# Reading the interface between a minibinder and Peptidase S24

The surface this binder covers on Peptidase S24, from Actinomycetes, consists mostly of β-strands. They present hydrophobic side chains, including two tryptophans, along with several arginines and backbone groups available for hydrogen bonding.

Target sequence: MALWGLAVVRDRSMEPTLYDGDRLLVRYGIRPRVGRLAVVRLPERGLAVKRVTRLESDGWWVERDNPTEGVDSWLVGAIPDDDVVAVVACRVWPPRRRRA

Starting binder, 83 residues: DDDDEEEPSGPYAFLIRLRRIIARLRAVLGPKDDKFLRLLARTVDRMEADGATSPDDLTAYMMRLAREMGVSAGFRPWGEVQA

The two are predicted to dock like this:
Amino acid sequence: MALWGLAVVRDRSMEPTLYDGDRLLVRYGIRPRVGRLAVVRLPERGLAVKRVTRLESDGWWVERDNPTEGVDSWLVGAIPDDDVVAVVACRVWPPRRRRA
Amino acid sequence: DDDDEEEPSGPYAFLIRLRRIIARLRAVLGPKDDKFLRLLARTVDRMEADGATSPDDLTAYMMRLAREMGVSAGFRPWGEVQA
């Protein structure tokens, strides 16, 4: 009964929101909300963290925050419910970046 | 507004941040998550008592304490996710 998990981010497609090496607390077994970050299983690419931008009739549309790196639903299409693995609760390390 | 939040610093920065996260989660989560939050809080306390301040120590401490509490912790250790 794993309801929570820890994850380490690899690569840069979610910059500036998340950077390589960021450590996340994730929550399994709940539906994502639009605007939130989720861990999804991408076809032939495994687990990835992306932003949920809308729900479509055939699944969740997910997008990268960094348009210069990586892939998202614009390449692979909507993500079925069974492939939404977890929702990101927060970044546990390092602390958030400073603003202004 | 856009004011900076104070970031924790010093050798205990990770543990201080975890305590802030626990407090925030307690304010919004229900009873189903209480076992996890208690495990995490006790983990932070044990790490502090031992002087273990690295995020790399977190999983080992959580797994050991879950066994001591006689419960399945309901968490998964560090795994990679691609950005």
């Amino acid at each position: 009964m794993a309801l929570w998990g820890l994850a380490v981010v690899r690569d840069r497609s979610m910059e500036p929101t998340l950077y390589d090496g960021d450590r996340l607390l994730v929550r399994y077994g709940i539906r994502p909300r639009v605007g939130r970050l989720a861990v999804v299983r991408l076809p032939e690419r495994g687990l990835a963290v992306k932003r949920v931008t809308r729900l479509e009739s055939d699944g969740w549309w997910v997008e990268r925050d960094n348009p210069t790196e990586g892939v998202d639903s614009w390449l692979v299409g909507a993500i079925p419910d069974d492939d939404v693995v977890a929702v990101v609760a927060c970044r546990v390390w390092p602390p958030r970046r400073r603003r202004a | 507004d856009d004011d900076d939040e104070e970031e924790p610093s010093g050798p205990y920065a990770f543990l201080i941040r975890l305590r802030r996260i626990i407090a925030r989660l307690r304010a919004v989560l229900g009873p189903k998550d209480d076992k996890f939050l208690r495990l995490l809080a006790r983990t932070v306390d044990r790490m502090e008592a031992d002087g273990a301040t690295s995020p790399d120590d977190l999983t080992a401490y959580m797994m050991r304490l879950a066994r001591e509490m006689g419960v399945s912790a309901g968490f998964r250790p560090w795994g990679e996710v691609q950005a």

The binder's three helices lie against target Trp4, Leu6, Arg23, Leu25 and Cys90 through Trp93. Its tail follows the target's first strand and ends in a short strand of its own, paired with target Val8 to Arg10 on one side and Leu47 to Val49 on the other.

All structures and changes in binding described here are computed predictions, not laboratory measurements. Each candidate is made from, and compared with, the baseline, meaning the best design so far. Mutations always refer to the binder.

## F36R/R76Q/A83P

Binder Phe36, in helix 2, rests on target Trp4 and Leu25. In the tail, Arg76 pairs with the backbone of target Trp4 and Leu6, and Ala83 nestles against target Arg10 through Met14. The candidate shows a large predicted loss.

Arg36 leaves target Leu25, Gln76 loses the pairing, and Pro83 shifts to target Gly70. Proline has no amide hydrogen to donate, which may unfasten the tail, although any of the three mutations could contribute.

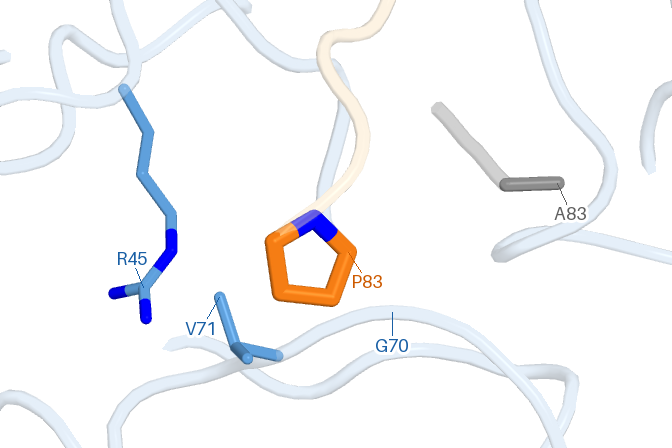
A83P near target Arg45, Gly70 and Val71, with the old binder overlaid on the new pose (old side chain gray, new orange, target blue). Only one of the repeated predictions is pictured each time, with dashes for its possible hydrogen bonds; the text counts only contacts that most of the models share.

## L18R

Binder Leu18, in helix 1, contacts target Val92. Arginine here brings a large predicted loss.

The binder no longer has a reliably modelled position, so new contacts cannot be read. A long, charged side chain probably suits this hydrophobic spot poorly, and may disturb the binder's own fold.

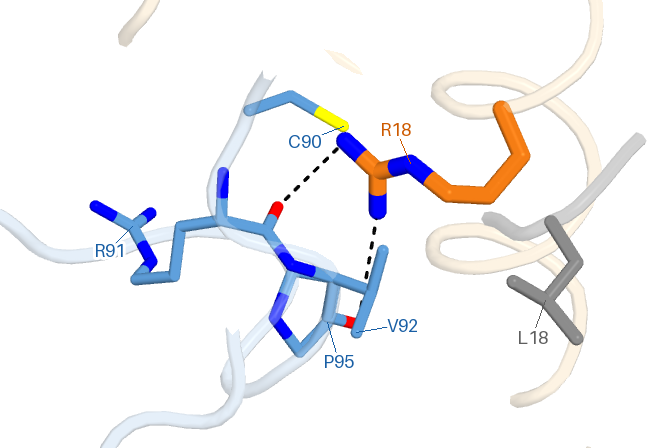
L18R with target Cys90, Arg91, Val92 and Pro95.

## D4E/R24K/A83S

Binder Asp4, in the opening loop, has no lasting partner, Arg24 in helix 1 grazes target Cys90, and Ala83 lies against the target loop following Arg10. Predicted binding is essentially unchanged, and the baseline stays.

Glu4 and Lys24 make no persistent contacts. Ser83 hydrogen-bonds to the target backbone from Arg10 to Ser13, apparently small enough to fit where alanine does.

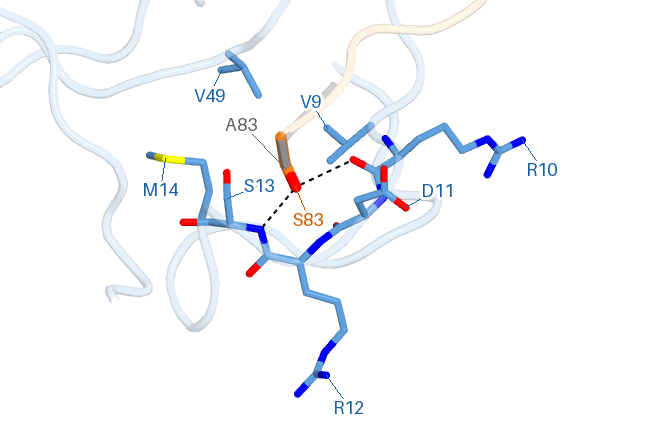
A83S beside target Val9 through Met14 and Val49.

## F14Y/D33T

In helix 1, Phe14 leans on target Trp93. In helix 2, Asp33 hydrogen-bonds to target Trp4 and forms a salt bridge with target Arg27. The result is a predicted loss.

Tyr14 touches target Val92 and Trp93, while Thr33 stays against target Trp4 without either polar interaction. Losing the carboxylate is a plausible cause, though the tyrosine's effect cannot be separated.

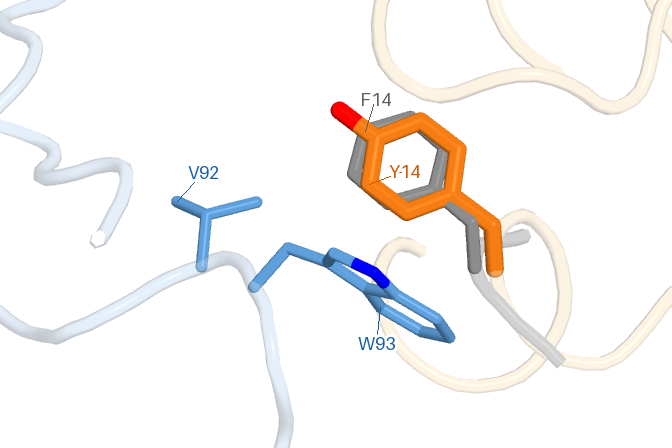
F14Y with target Val92 and Trp93.

## R17A/V81A

Binder Arg17, in helix 1, hydrogen-bonds to the backbone of target Arg91 and Val92. Val81, in the binder's strand, sits among target Ala7, Val9, Val39 and Leu47 through Val49. Shortening both gives a predicted loss.

Ala17 merely contacts target Trp93. Ala81 retains its backbone pairing but packs only against target Ala48. Both the missing hydrogen bonds and an underfilled hydrophobic pocket may matter.

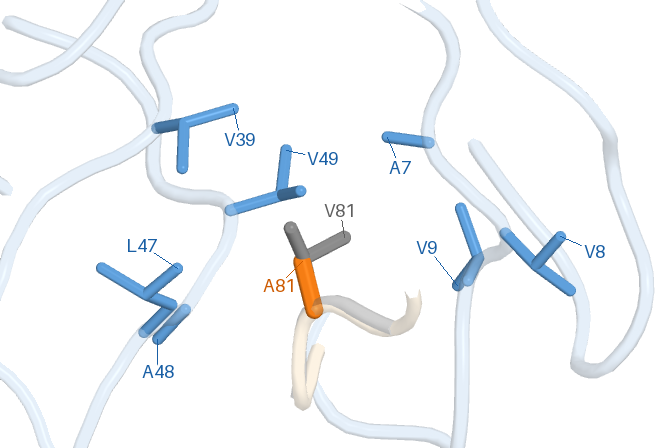
V81A among target Ala7, Val9, Val39, Leu47, Ala48 and Val49.

## F14L/P55V

Binder Phe14 touches target Trp93, and Pro55, in helix 3, touches target Arg23 and Trp93. This pair yields a predicted gain and becomes the baseline.

Leu14 and Val55 keep the same partners, so the contacts do not explain the difference. A better fit around the tryptophan is possible, but neither mutation is tested alone here.

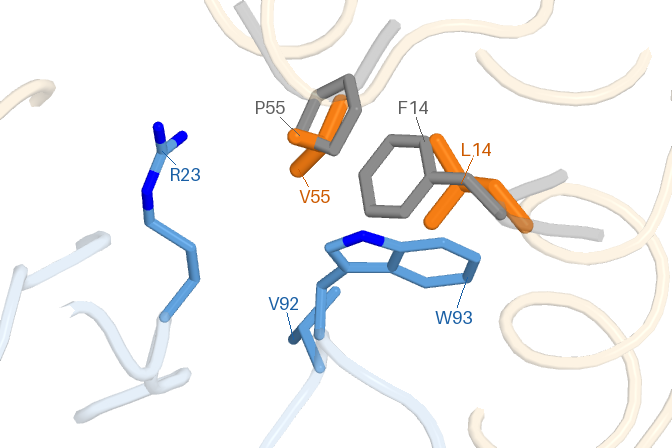
P55V and F14L with target Arg23, Val92 and Trp93.

## D33Y/K35N/F36L

All three positions lie in helix 2, where Asp33 engages target Trp4 and Arg27, Lys35 touches target Met1, and Phe36 spans target Trp4 and Leu25. A large predicted loss follows.

Tyr33 and Asn35 find no regular partners, and Leu36 reaches only target Trp4. The helix seems to surrender polar anchoring and packing together.

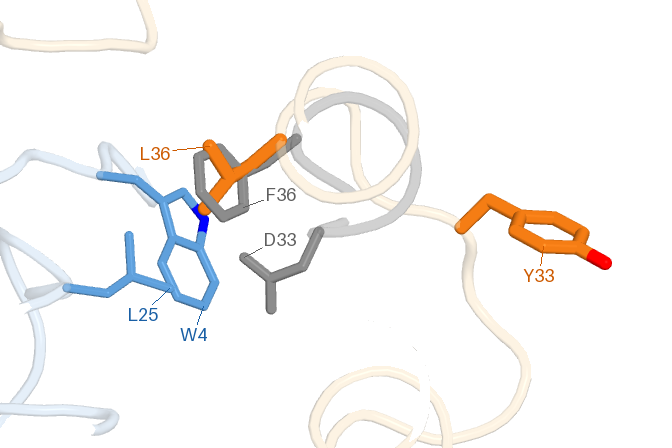
D33Y and F36L near target Trp4 and Leu25, with the old binder overlaid on the new pose.

## R17A/F36Y

Binder Arg17 bonds to the backbone of target Arg91 and Val92, while Phe36 covers target Trp4 and Leu25. The predicted loss is large.

Ala17 falls out of contact, and Tyr36 trades target Leu25 for Leu3. The added hydroxyl may be unwelcome on that nonpolar patch, compounding the removal of arginine's hydrogen bonds.

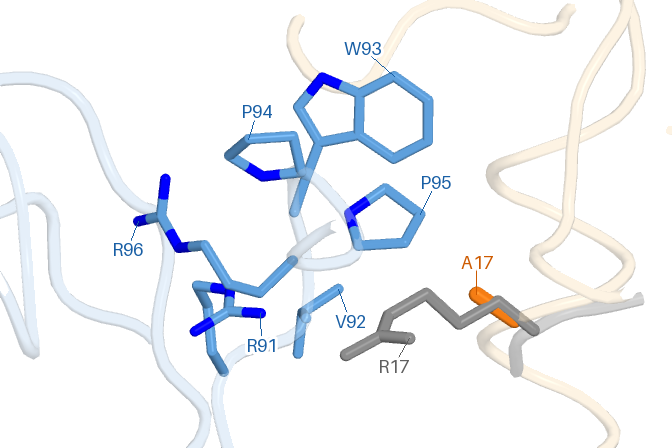
R17A beside target Arg91 through Arg96.

## F36W

Only binder Phe36, the neighbor of target Trp4 and Leu25, changes here. Tryptophan produces a predicted loss.

Trp36 touches the same two residues, leaving no obvious explanation in the contacts. Its larger ring system may fit the space less comfortably.

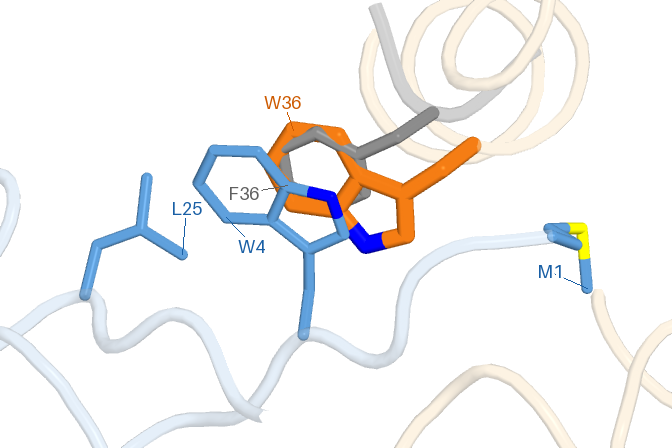
F36W with target Met1, Trp4 and Leu25.

## L58G/A83E

Binder Leu58, in helix 3, meets target Leu6, and Ala83 pairs with target Arg10 while touching Arg12 through Met14. Together the mutations cause a large predicted loss.

Gly58 loses its contact, and glycine may also loosen the helix. Glu83 gains a salt bridge to target Arg45 but gives up the Arg10 pairing, and binder Gln82 unpairs from target Val49. Glutamate is probably too large for alanine's niche.

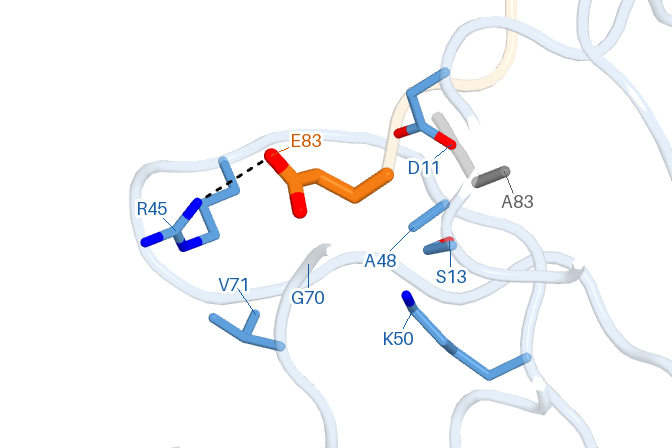
A83E with target Asp11, Ser13, Arg45 and Lys50.

## R76H

Binder Arg76 lies against target Tyr28 and pairs with the backbone of target Trp4 and Leu6. Histidine leaves predicted binding about level and is not carried forward.

His76 preserves these interactions and also touches target Leu3. Since the hydrogen bonds come from the main chain, arginine's charge appears dispensable.

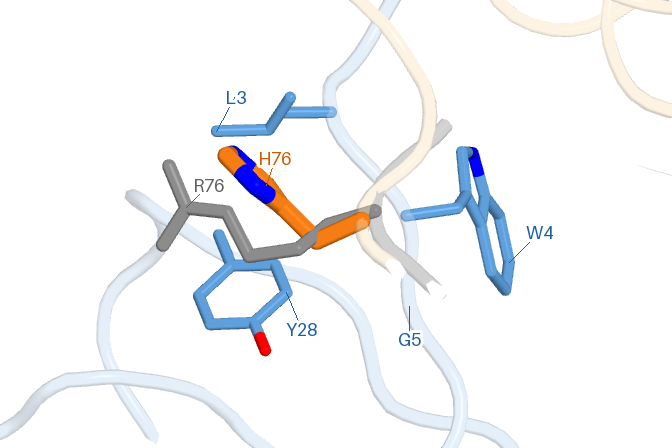
R76H with target Leu3, Trp4, Gly5 and Tyr28.

## K35A/A73R/G74A

Binder Lys35 contacts target Met1. In the tail loop, Ala73 brushes target Leu3 and Gly74 pairs with the backbone of target Trp4. A predicted gain makes this candidate the baseline.

Ala35 still touches target Met1, and Ala74 now joins it while keeping its pairing. Arg73 makes only glancing contacts, and binder Lys32 gains a backbone hydrogen bond with target Ala2. Extra packing and a stiffer loop could both help, but the credit belongs to the set.

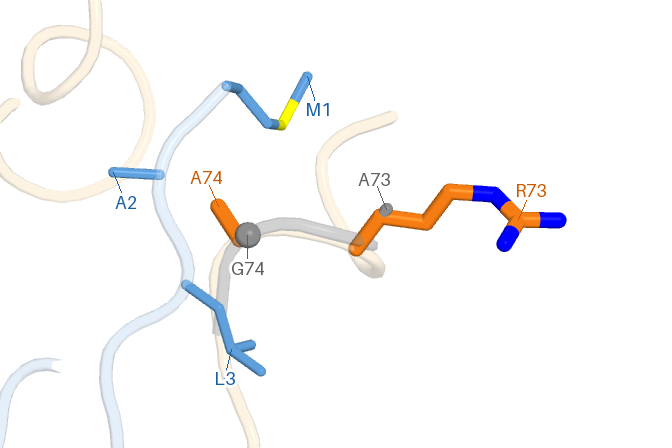
G74A and A73R with target Met1, Ala2 and Leu3.

## W78L

Binder Trp78, in the tail loop, rests on target Leu6 and Ala7. Leucine delivers a predicted gain and joins the baseline.

Leu78 pairs with the backbone of target Leu6 and settles among target Ala7, Tyr28, Val39 and Leu47. The backbone of binder Arg76 also gains a hydrogen bond to target Tyr28. The smaller side chain seems to enter a hydrophobic hollow that tryptophan cannot.

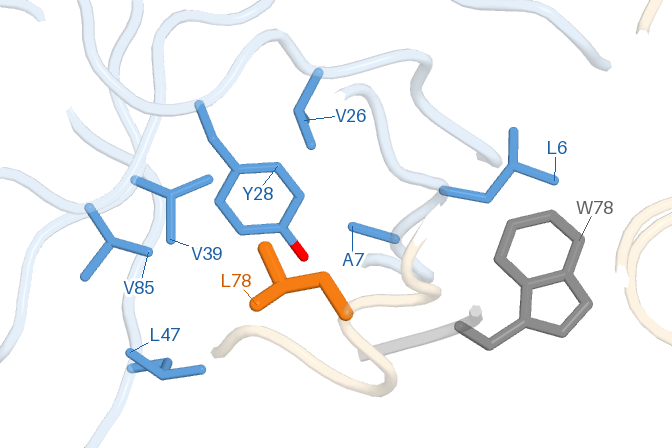
W78L among target Leu6, Ala7, Tyr28, Val39 and Leu47, with the old binder overlaid on the new pose.

## K32E/R73E

Binder Lys32, in helix 2, shares a backbone hydrogen bond with target Ala2, and Arg73 skims target Met1 through Leu3. Reversing both charges is neutral in the prediction, so the baseline stands.

Both glutamates reproduce the old contacts, suggesting that neither position depends much on charge.

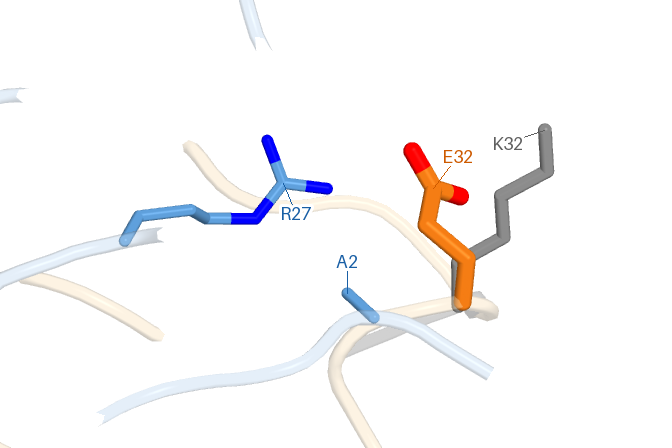
K32E with target Ala2 and Arg27.

## L14F/F36V/L78V

Binder Leu14 touches target Trp93, Phe36 touches target Trp4 and Leu25, and Leu78 reaches target Val39 and Leu47. No clear predicted gain or loss results, and the baseline is retained.

Phe14 adds target Val92, while Val36 lets go of target Leu25. Val78 keeps its backbone pairing and packs more shallowly, against target Leu6, Ala7 and Tyr28. Opposing effects may cancel, but position 36 evidently need not be aromatic in this combination.

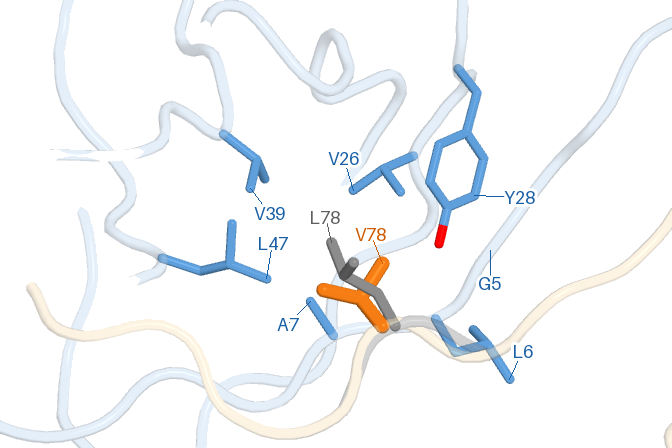
L78V with target Leu6, Ala7, Tyr28, Val39 and Leu47.

## L14W/R76Y/L78W

Binder Leu14 sits on target Trp93, Arg76 engages target Leu3, Trp4 and Tyr28, and Leu78 occupies the hollow by target Val39. These three aromatic replacements lead to a large predicted loss.

Trp78 only grazes target Leu6 and Ala7, and Tyr76 loses target Tyr28. Trp14 adds target Pro95, but binder Arg17 and Ile21 both lose their hold on target Val92. Excess bulk is a likely cause, consistent with the isolated W78L comparison.

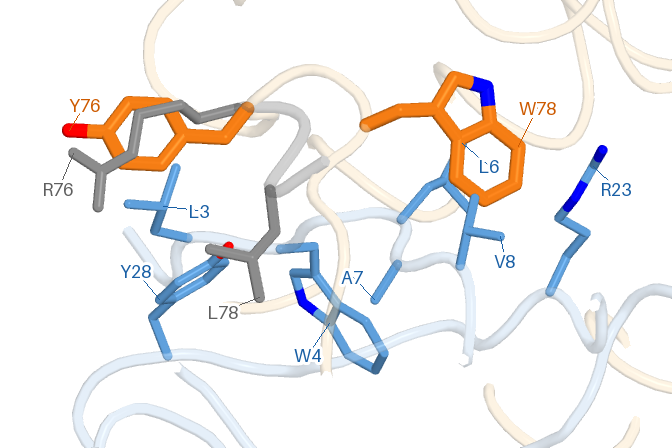
L78W and R76Y near target Leu3, Trp4, Leu6, Ala7 and Tyr28, with the old binder overlaid on the new pose.

## D3N/L25A/R76E

Binder Asp3, in the opening loop, forms a salt bridge with target Arg96. The binder's own Leu25, in helix 1, brushes target Trp4 and Leu25, and binder Arg76 contacts target Leu3, Trp4 and Tyr28. Predicted binding holds steady, as does the baseline.

Asn3 loses the salt bridge and Ala25 its faint contacts, while Glu76 keeps both hydrogen bonds made by its backbone. Those bonds probably matter more than the side-chain contacts given up.

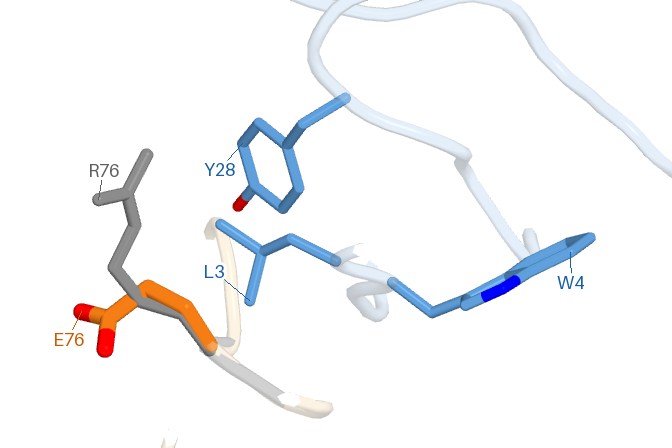
R76E with target Leu3, Trp4 and Tyr28.

## L18V/R73F

In this baseline, Leu18 lightly touches target Val92, and Arg73 skims the target's first three residues. The prediction hardly moves, and neither mutation is kept.

Val18 remains near target Val92 and, unlike arginine, preserves the site's hydrophobic character. Phe73 lies against target Met1 as binder Ala35 and Ala74 release it, apparently an even exchange.

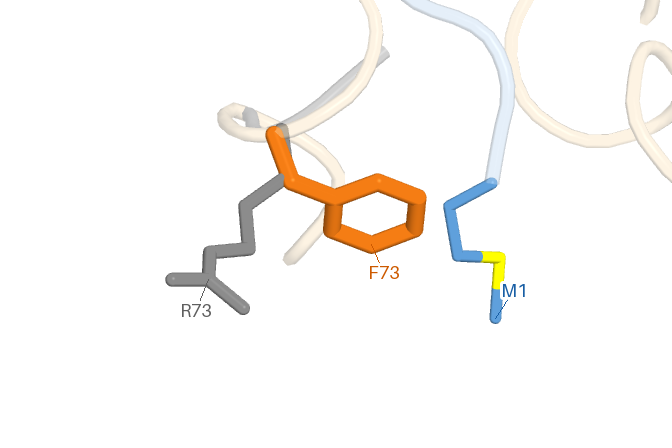
R73F with target Met1.

## E80Q

Glu80, in the binder's strand, lies alongside target Arg10 and forms a salt bridge with it. Glutamine makes no appreciable predicted difference, leaving the baseline in place.

Gln80 retains the packing without the charge pair, which suggests that this salt bridge adds little.

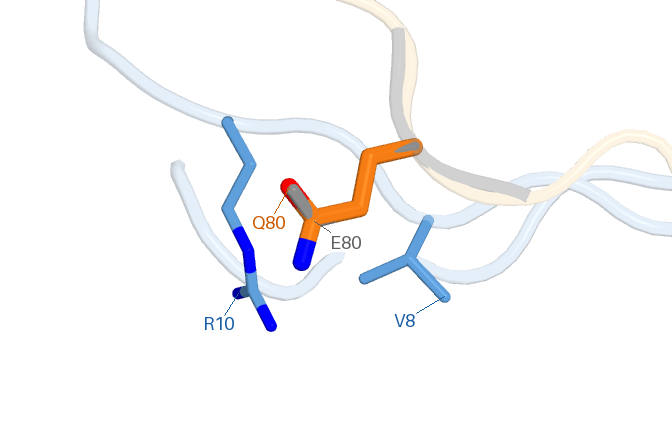
E80Q with target Val8 and Arg10.

## F14L/K35A/P55V/A73R/G74A/W78L

The best design in the series is the baseline established by W78L. It shows a large predicted gain over the start, and its interface is modelled with confidence.

Final sequence: DDDDEEEPSGPYALLIRLRRIIARLRAVLGPKDDAFLRLLARTVDRMEADGATSVDDLTAYMMRLAREMGVSRAFRPLGEVQA

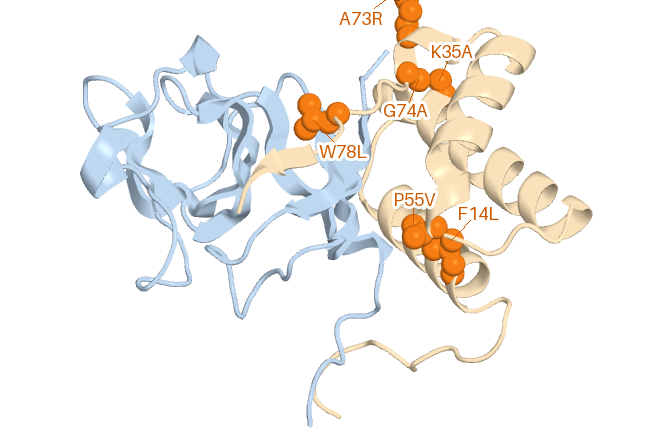
The whole final complex, with the target pale blue, the binder pale orange and side chains that differ from the start as orange spheres.

## What this target wants from a binder

The predictions favor a tail that hydrogen-bonds along the target's backbone, through binder positions 74, 76, 78, 79 and 81 to 83, with side chains small enough to let it lie close. That means leucine at 78, where valine also appears tolerable, probably valine at 81, and alanine or serine at 83. Tryptophan at 78 is disfavored, and proline and glutamate at 83 each accompany large predicted losses.

On the binder's helices, the favored designs keep an aliphatic residue at 18 and phenylalanine at 36. Arginine at 18 and tryptophan at 36 each cause a predicted loss alone, whereas valine at either is tolerated in combination. Arg17, which bonds to the target backbone, Asp33, beside target Trp4 and Arg27, and Leu58, against target Leu6, all seem worth keeping, though none is tested alone. Leu14 and Val55 are favored as a pair around target Trp93, and Ala35, Arg73 and Ala74 as a group near target Met1.

Charge appears to matter little at binder positions 3, 32, 73, 76 and 80. Overall, the predictions favor intact backbone pairing and well-fitted hydrophobic side chains over added bulk or peripheral salt bridges.